User: My target is a BolA-like protein from Eumetazoa, possibly a single domain of it.

Target sequence: MATEEKPIETAILKVLKEKLQPKHLEVINESYMHNVPKGAETHFKVYIVADEFESMTLIKRHRLVNGILKEALDWKFPHALSIDAKSTSQWDPNYATEKSPNCKGGFGK

Starting nanobody: QLQLVESGGGLVQAGGSMRLSCAASRNIADYLVGWHRQAPGKQRELVAKIYDTMPEYADSVKGRFTISRDNTKNTVYLQMNSLKVEDTAVYYCAAYNYYTGAEYWGQGTQVTVSS

What is the site like?

Model: It includes the target's helical Pro7 and Ile8, a loop around Pro37 and Thr42, and another loop carrying Trp75, Lys76, Phe77 and His79. All structures and outcomes here are a model's predictions, plausible but unconfirmed by measurement. Numbering is sequential along each chain rather than by an antibody scheme. Each variant mutates the best nanobody so far, called the baseline.

User: What happens with aspartate 30 to glutamine plus glutamate 103 to histidine?

Model: Predicted binding is reduced. In CDR1, Asp30 only grazes target Pro37, whereas CDR3's Glu103 hydrogen-bonds to target Trp75 and forms a salt bridge with Lys76. Losing that charge pair may matter, but the variant cannot be placed reliably and neither mutation is isolated.

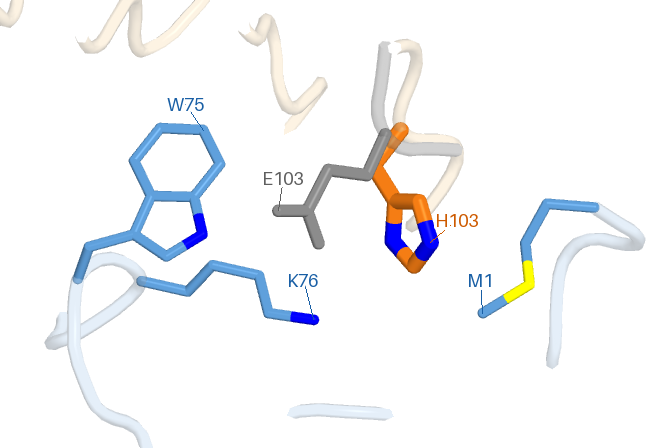
Glutamate 103 to histidine, old side chain gray and new orange, with target Trp75 and Lys76 in blue. Dashes in these pictures mark polar contacts in a single prediction; some don't hold up in repeat predictions, and the text doesn't count them.

User: And tyrosine 51 to histidine?

Model: This is predicted to be neutral. The CDR2 residue still rests against target Thr42 and adds packing and a hydrogen bond to His79, without evident benefit.

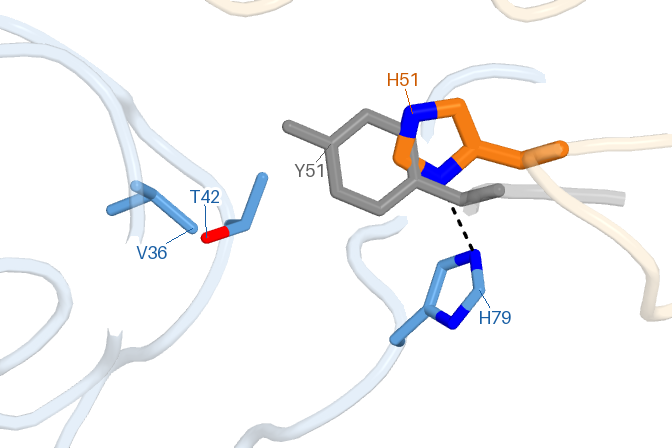
Tyrosine 51 to histidine, with target Val36, Thr42 and His79.

User: Tyrosine 51 to asparagine?

Model: Predicted binding is essentially unchanged. The shorter side chain only brushes target Thr42, which nanobody Tyr98 also releases. A new hydrogen bond from nanobody Glu56 to target His79 may compensate. Tyrosine stays.

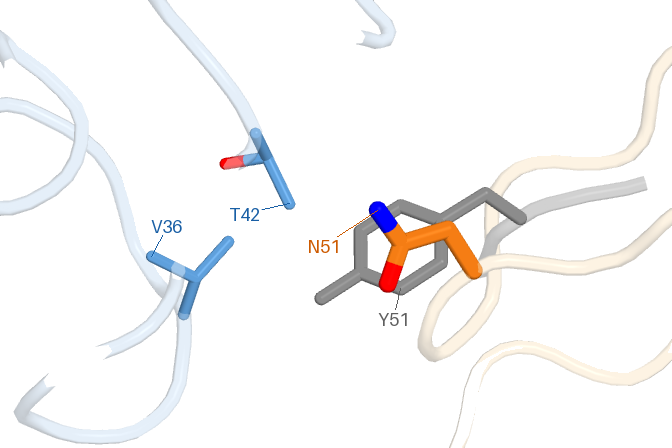
Tyrosine 51 to asparagine, with target Val36 and Thr42.

User: Glycine 34 to methionine with alanine 95 to phenylalanine?

Model: Computed binding goes down. Both small residues, in CDR1 and CDR3 respectively, lie at the edge of target Trp75. Bulkier replacements might crowd that region, though the model gives no dependable arrangement to check.

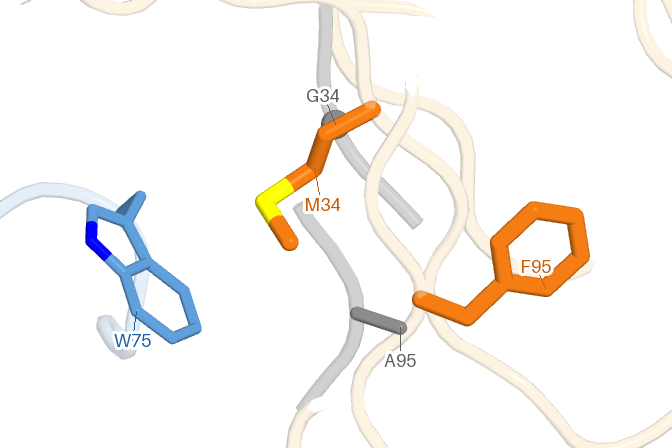
Glycine 34 to methionine and alanine 95 to phenylalanine, with target Trp75.

User: What about tyrosine 96 to phenylalanine?

Model: Predicted binding is improved, and this becomes the baseline. The CDR3 ring keeps target Ile8, Trp75 and Lys76 and adds Pro7, suggesting that this largely nonpolar patch suits a ring without a hydroxyl. Nanobody Tyr51 also gains target Pro37 and Ala40, although nanobody Tyr98 loses its hydrogen bond to the target's Lys76 backbone.

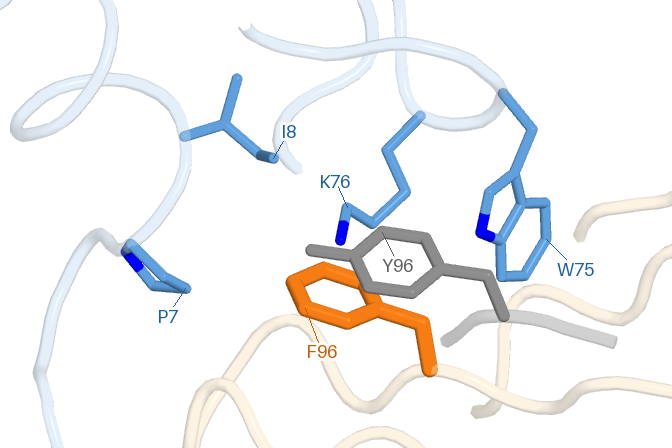
Tyrosine 96 to phenylalanine, with target Pro7, Ile8, Trp75 and Lys76.

User: Aspartate 52 to glycine with methionine 54 to valine?

Model: This CDR2 pair is computed to be unfavorable. Position 52 lets go of target Pro37, while position 54 trades target His79 for Pro37. The nanobody shifts, and its Tyr51 and Phe96 lose some packing. Either mutation could be responsible.

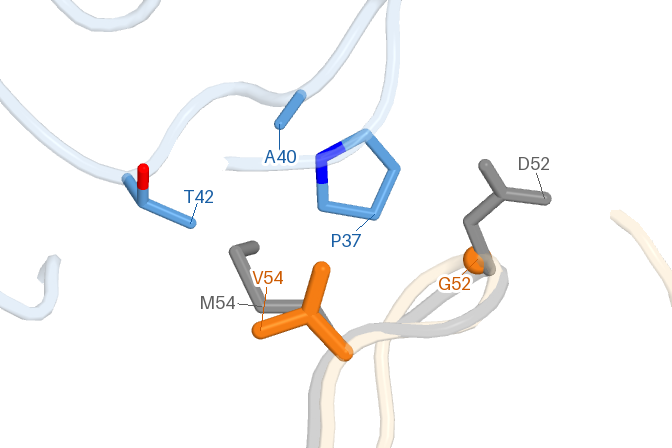
Methionine 54 to valine and aspartate 52 to glycine, old binder overlaid on the new pose, with target Pro37, Ala40 and Thr42.

User: Tyrosine 99 to glycine?

Model: Computed binding goes up, so Gly99 joins the baseline. The CDR3 tyrosine hydrogen-bonds to the target's Lys38 backbone and lies against Gly39, whereas glycine merely skims target Glu4 and Glu5. These contacts don't explain the gain; perhaps the loop settles more easily.

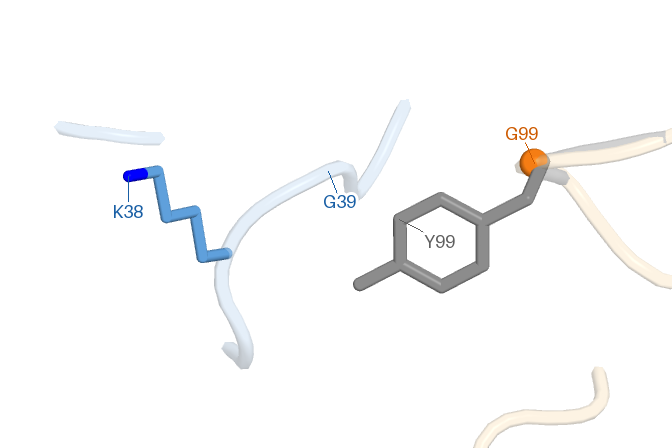
Tyrosine 99 to glycine, with target Lys38 and Gly39.

User: Tyrosine 51 to tryptophan plus threonine 100 to arginine?

Model: Predicted binding is greatly reduced. Position 51 leaves target Pro37, Ala40 and Thr42 for Pro7. In CDR3, position 100 loses its packing against target Thr3 and its backbone hydrogen bond with Glu4. Both loops are disturbed, so the cause is ambiguous.

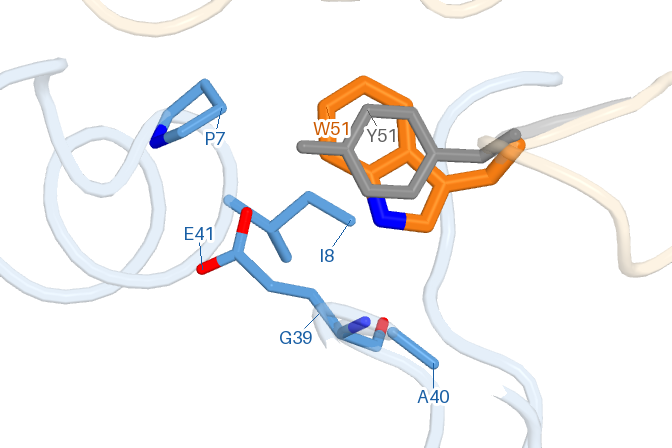
Tyrosine 51 to tryptophan, old binder overlaid on the new pose, with target Pro7, Ile8 and Ala40.

User: Threonine 53 to arginine with proline 55 to isoleucine?

Model: The pair is predicted to be beneficial, and both enter the baseline. Neither CDR2 position consistently touches the target before or after, so any explanation, such as altered loop shape, is indirect.

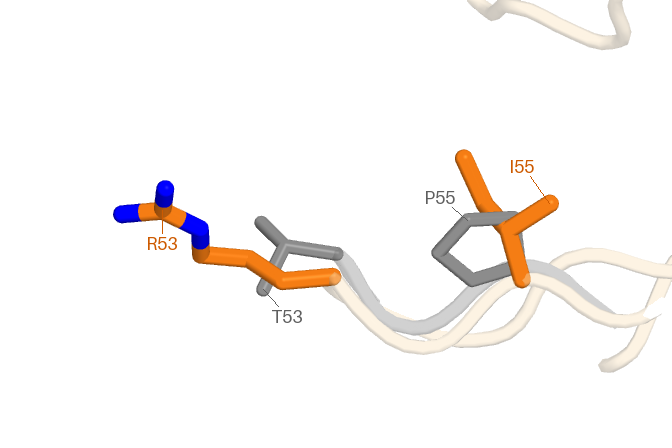
Threonine 53 to arginine and proline 55 to isoleucine, with no target residue close enough to draw.

User: Tyrosine 51 to methionine with methionine 54 to valine?

Model: This variant is less likely to bind, by the model. Met51 keeps the tyrosine's partners, but the shorter Val54 loses target Thr42 and His43, and nanobody Tyr98 also loses target Thr42. Thinner packing may explain the drop, though the mutations aren't separated.

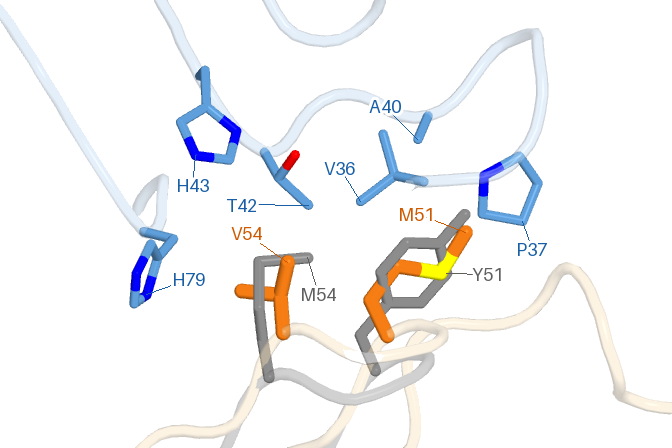
Methionine 54 to valine and tyrosine 51 to methionine, with target Pro37, Thr42, His43 and His79.

User: Arginine 53 to threonine with glycine 101 to valine?

Model: Together they are predicted to be deleterious. Position 53 stays clear of the target. In CDR3, Val101 presses against target Glu4 and Pro7, where glycine only grazes Pro7, but nanobody Phe96 loses target Ile8. The added bulk may displace a more useful contact.

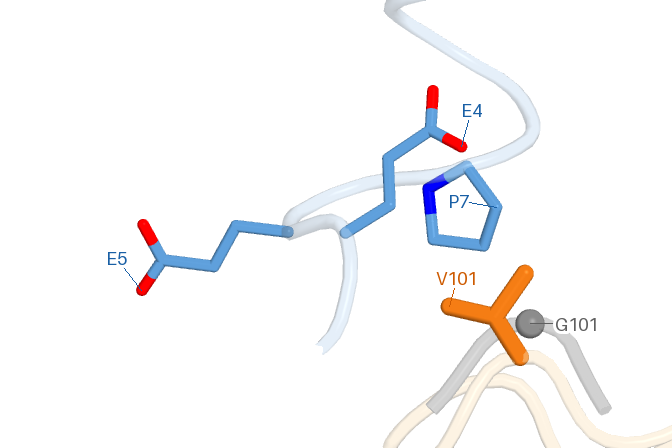
Glycine 101 to valine, with target Glu4, Glu5 and Pro7.

User: How about leucine 32 to lysine?

Model: Computed binding goes down sharply. This CDR1 leucine nestles against target Trp75 and Lys76. Lysine keeps Trp75 and hydrogen-bonds to the target's Phe77 backbone, but loses Lys76. A positive charge is probably costly in a sheltered spot beside another lysine.

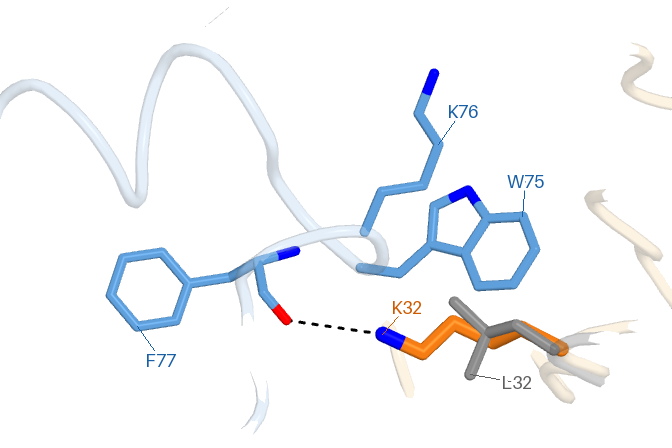
Leucine 32 to lysine, with target Trp75, Lys76 and Phe77.

User: Aspartate 52 to glycine with arginine 53 to threonine?

Model: Predicted binding is about the same, and the baseline stands. Position 52 loosens its contact with target Pro37, while Thr53 gains a hydrogen bond to the target's Asn35 backbone. The two effects may cancel.

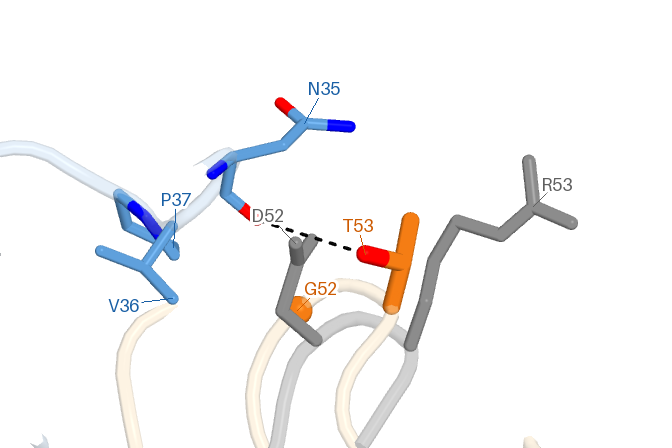
Aspartate 52 to glycine and arginine 53 to threonine, with target Asn35, Val36 and Pro37.

User: Methionine 54 to glutamate?

Model: The mutation is computed to be unfavorable. Methionine spans target Val36, Thr42, His43 and His79, while glutamate keeps only His79, adding a hydrogen bond there. That bond apparently cannot replace the broad packing of a flexible, nonpolar chain.

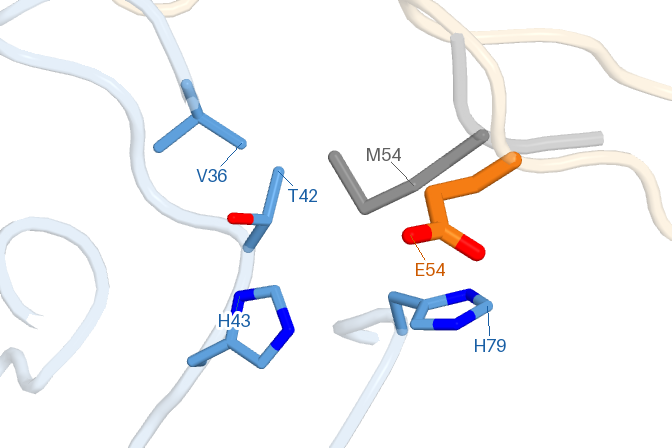
Methionine 54 to glutamate, with target Val36, Thr42, His43 and His79.

User: Tyrosine 51 to aspartate?

Model: By the model, this is far less likely to bind. The ring covers target Pro37, Ala40 and Thr42, whereas aspartate scarcely reaches Thr42. A short, charged side chain seems poorly matched to this uncharged patch.

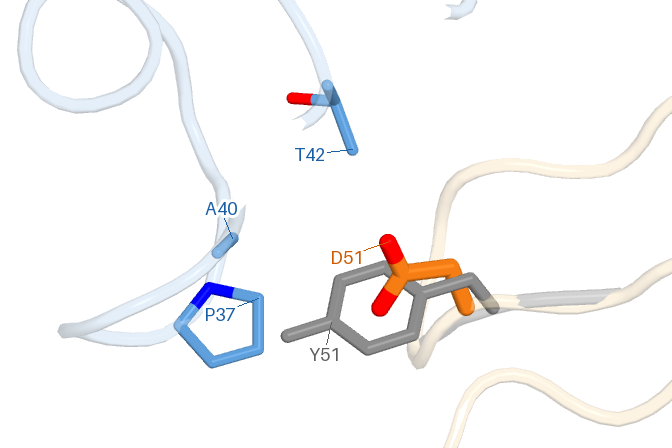
Tyrosine 51 to aspartate, with target Pro37, Ala40 and Thr42.

User: And tyrosine 51 to aspartate together with glutamate 56 to isoleucine?

Model: Predicted binding is again greatly reduced. Asp51 has no lasting target contact, and CDR2's position 56 gives up its hydrogen bond and packing with target His79. Aspartate alone causes a large drop, so isoleucine's share is unclear.

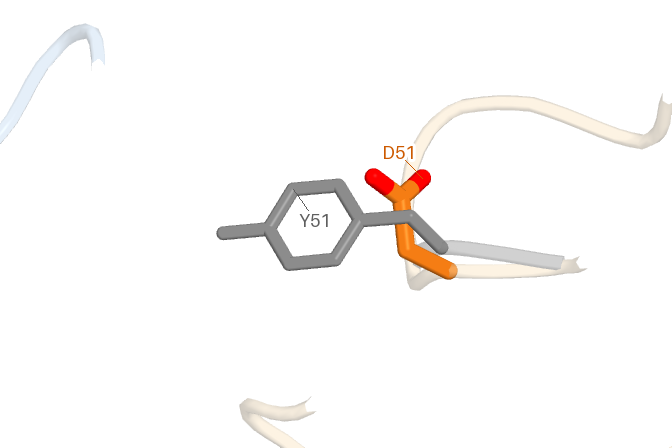
Tyrosine 51 to aspartate, old binder overlaid on the new pose, with no target residue close enough to draw.

User: Tyrosine 51 to leucine with tyrosine 98 to lysine?

Model: The combination is predicted to be strongly deleterious. Leucine retains only a faint touch on target Thr42. In CDR3, Tyr98 lies against target Ile8, Ala40, Glu41 and Thr42, whereas lysine makes only glancing contacts. Removing both rings plausibly leaves the target loop poorly supported.

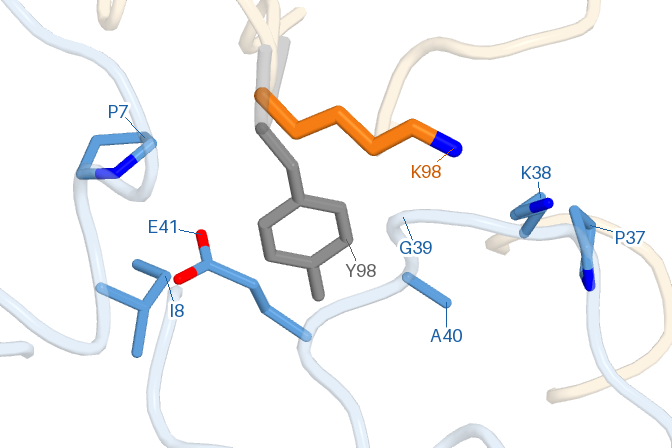
Tyrosine 98 to lysine, with target Pro7, Ile8, Ala40 and Glu41.

User: Tyrosine 31 to aspartate?

Model: This is predicted to be neutral and is not kept. Neither side chain at this CDR1 position engages the target steadily, which fits the outcome.

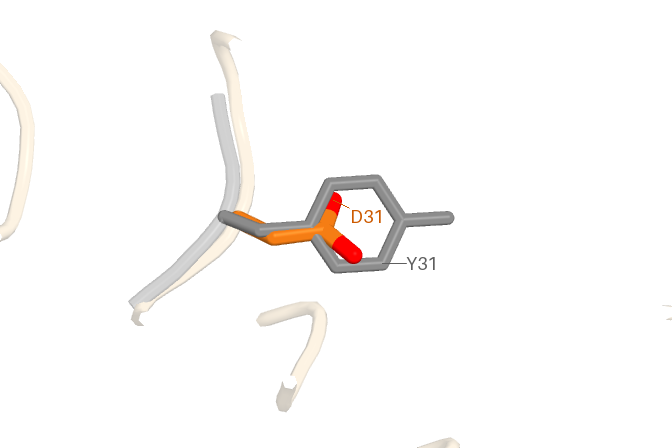
Tyrosine 31 to aspartate, with no target residue close enough to draw.

User: Tyrosine 51 to tryptophan by itself?

Model: Computed binding goes down steeply. Tryptophan meets the same target residues as tyrosine, Pro37, Ala40 and Thr42, so the contacts don't explain it. The larger ring may fit less comfortably.

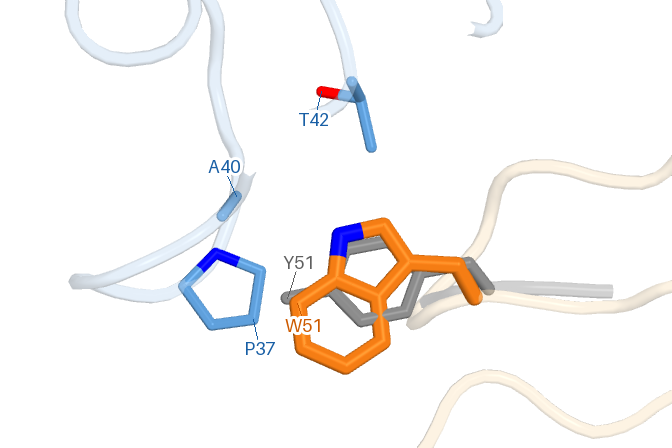
Tyrosine 51 to tryptophan, with target Pro37, Ala40 and Thr42.

User: Which design is best overall?

Model: The one combining tyrosine 96 to phenylalanine, tyrosine 99 to glycine, threonine 53 to arginine and proline 55 to isoleucine. Its predicted binding is greatly improved over the start, with moderate confidence in the modelled interface.

Final sequence: QLQLVESGGGLVQAGGSMRLSCAASRNIADYLVGWHRQAPGKQRELVAKIYDRMIEYADSVKGRFTISRDNTKNTVYLQMNSLKVEDTAVYYCAAFNYGTGAEYWGQGTQVTVSS

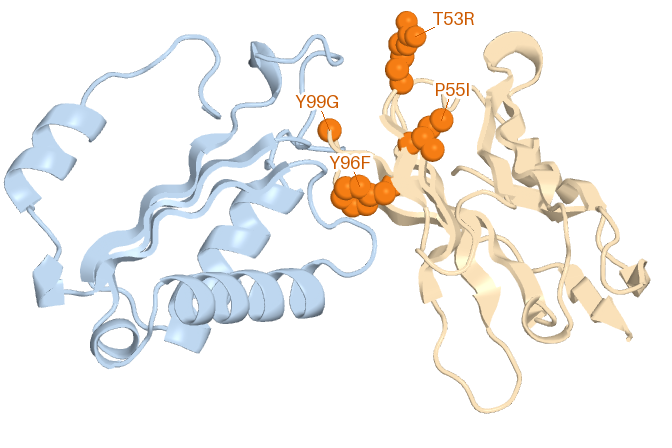
The final complex, target pale blue and nanobody pale orange, with side chains that differ from the start as orange spheres.

User: So what does this target want from a binder?

Model: The predictions favor surrounding target Trp75 with the nanobody's Leu32, Ala94 and Phe96 and its framework His36 and Leu46. Polar anchors complete this mostly nonpolar pocket: nanobody Lys49 hydrogen-bonds to the target backbone at Trp75 and Phe77, and nanobody Glu103 pairs with target Lys76.

Around target Thr42, they favor nanobody tyrosines at 51 and 98 and a long, nonpolar methionine at 54, with Glu56 reaching target His79. Histidine and asparagine are tolerated at 51 in the starting design, but are untested in later baselines. Glycine is preferred to tyrosine at 99, and nanobody Arg53 and Ile55 are favored together despite lacking steady target contact.

The predictions argue against lysine at 32, glutamate at 54, and aspartate or tryptophan at 51. Less certainly, since the evidence comes from paired mutations, they also discourage added bulk at 34, 95 and 101 and removing the negative charge at 103.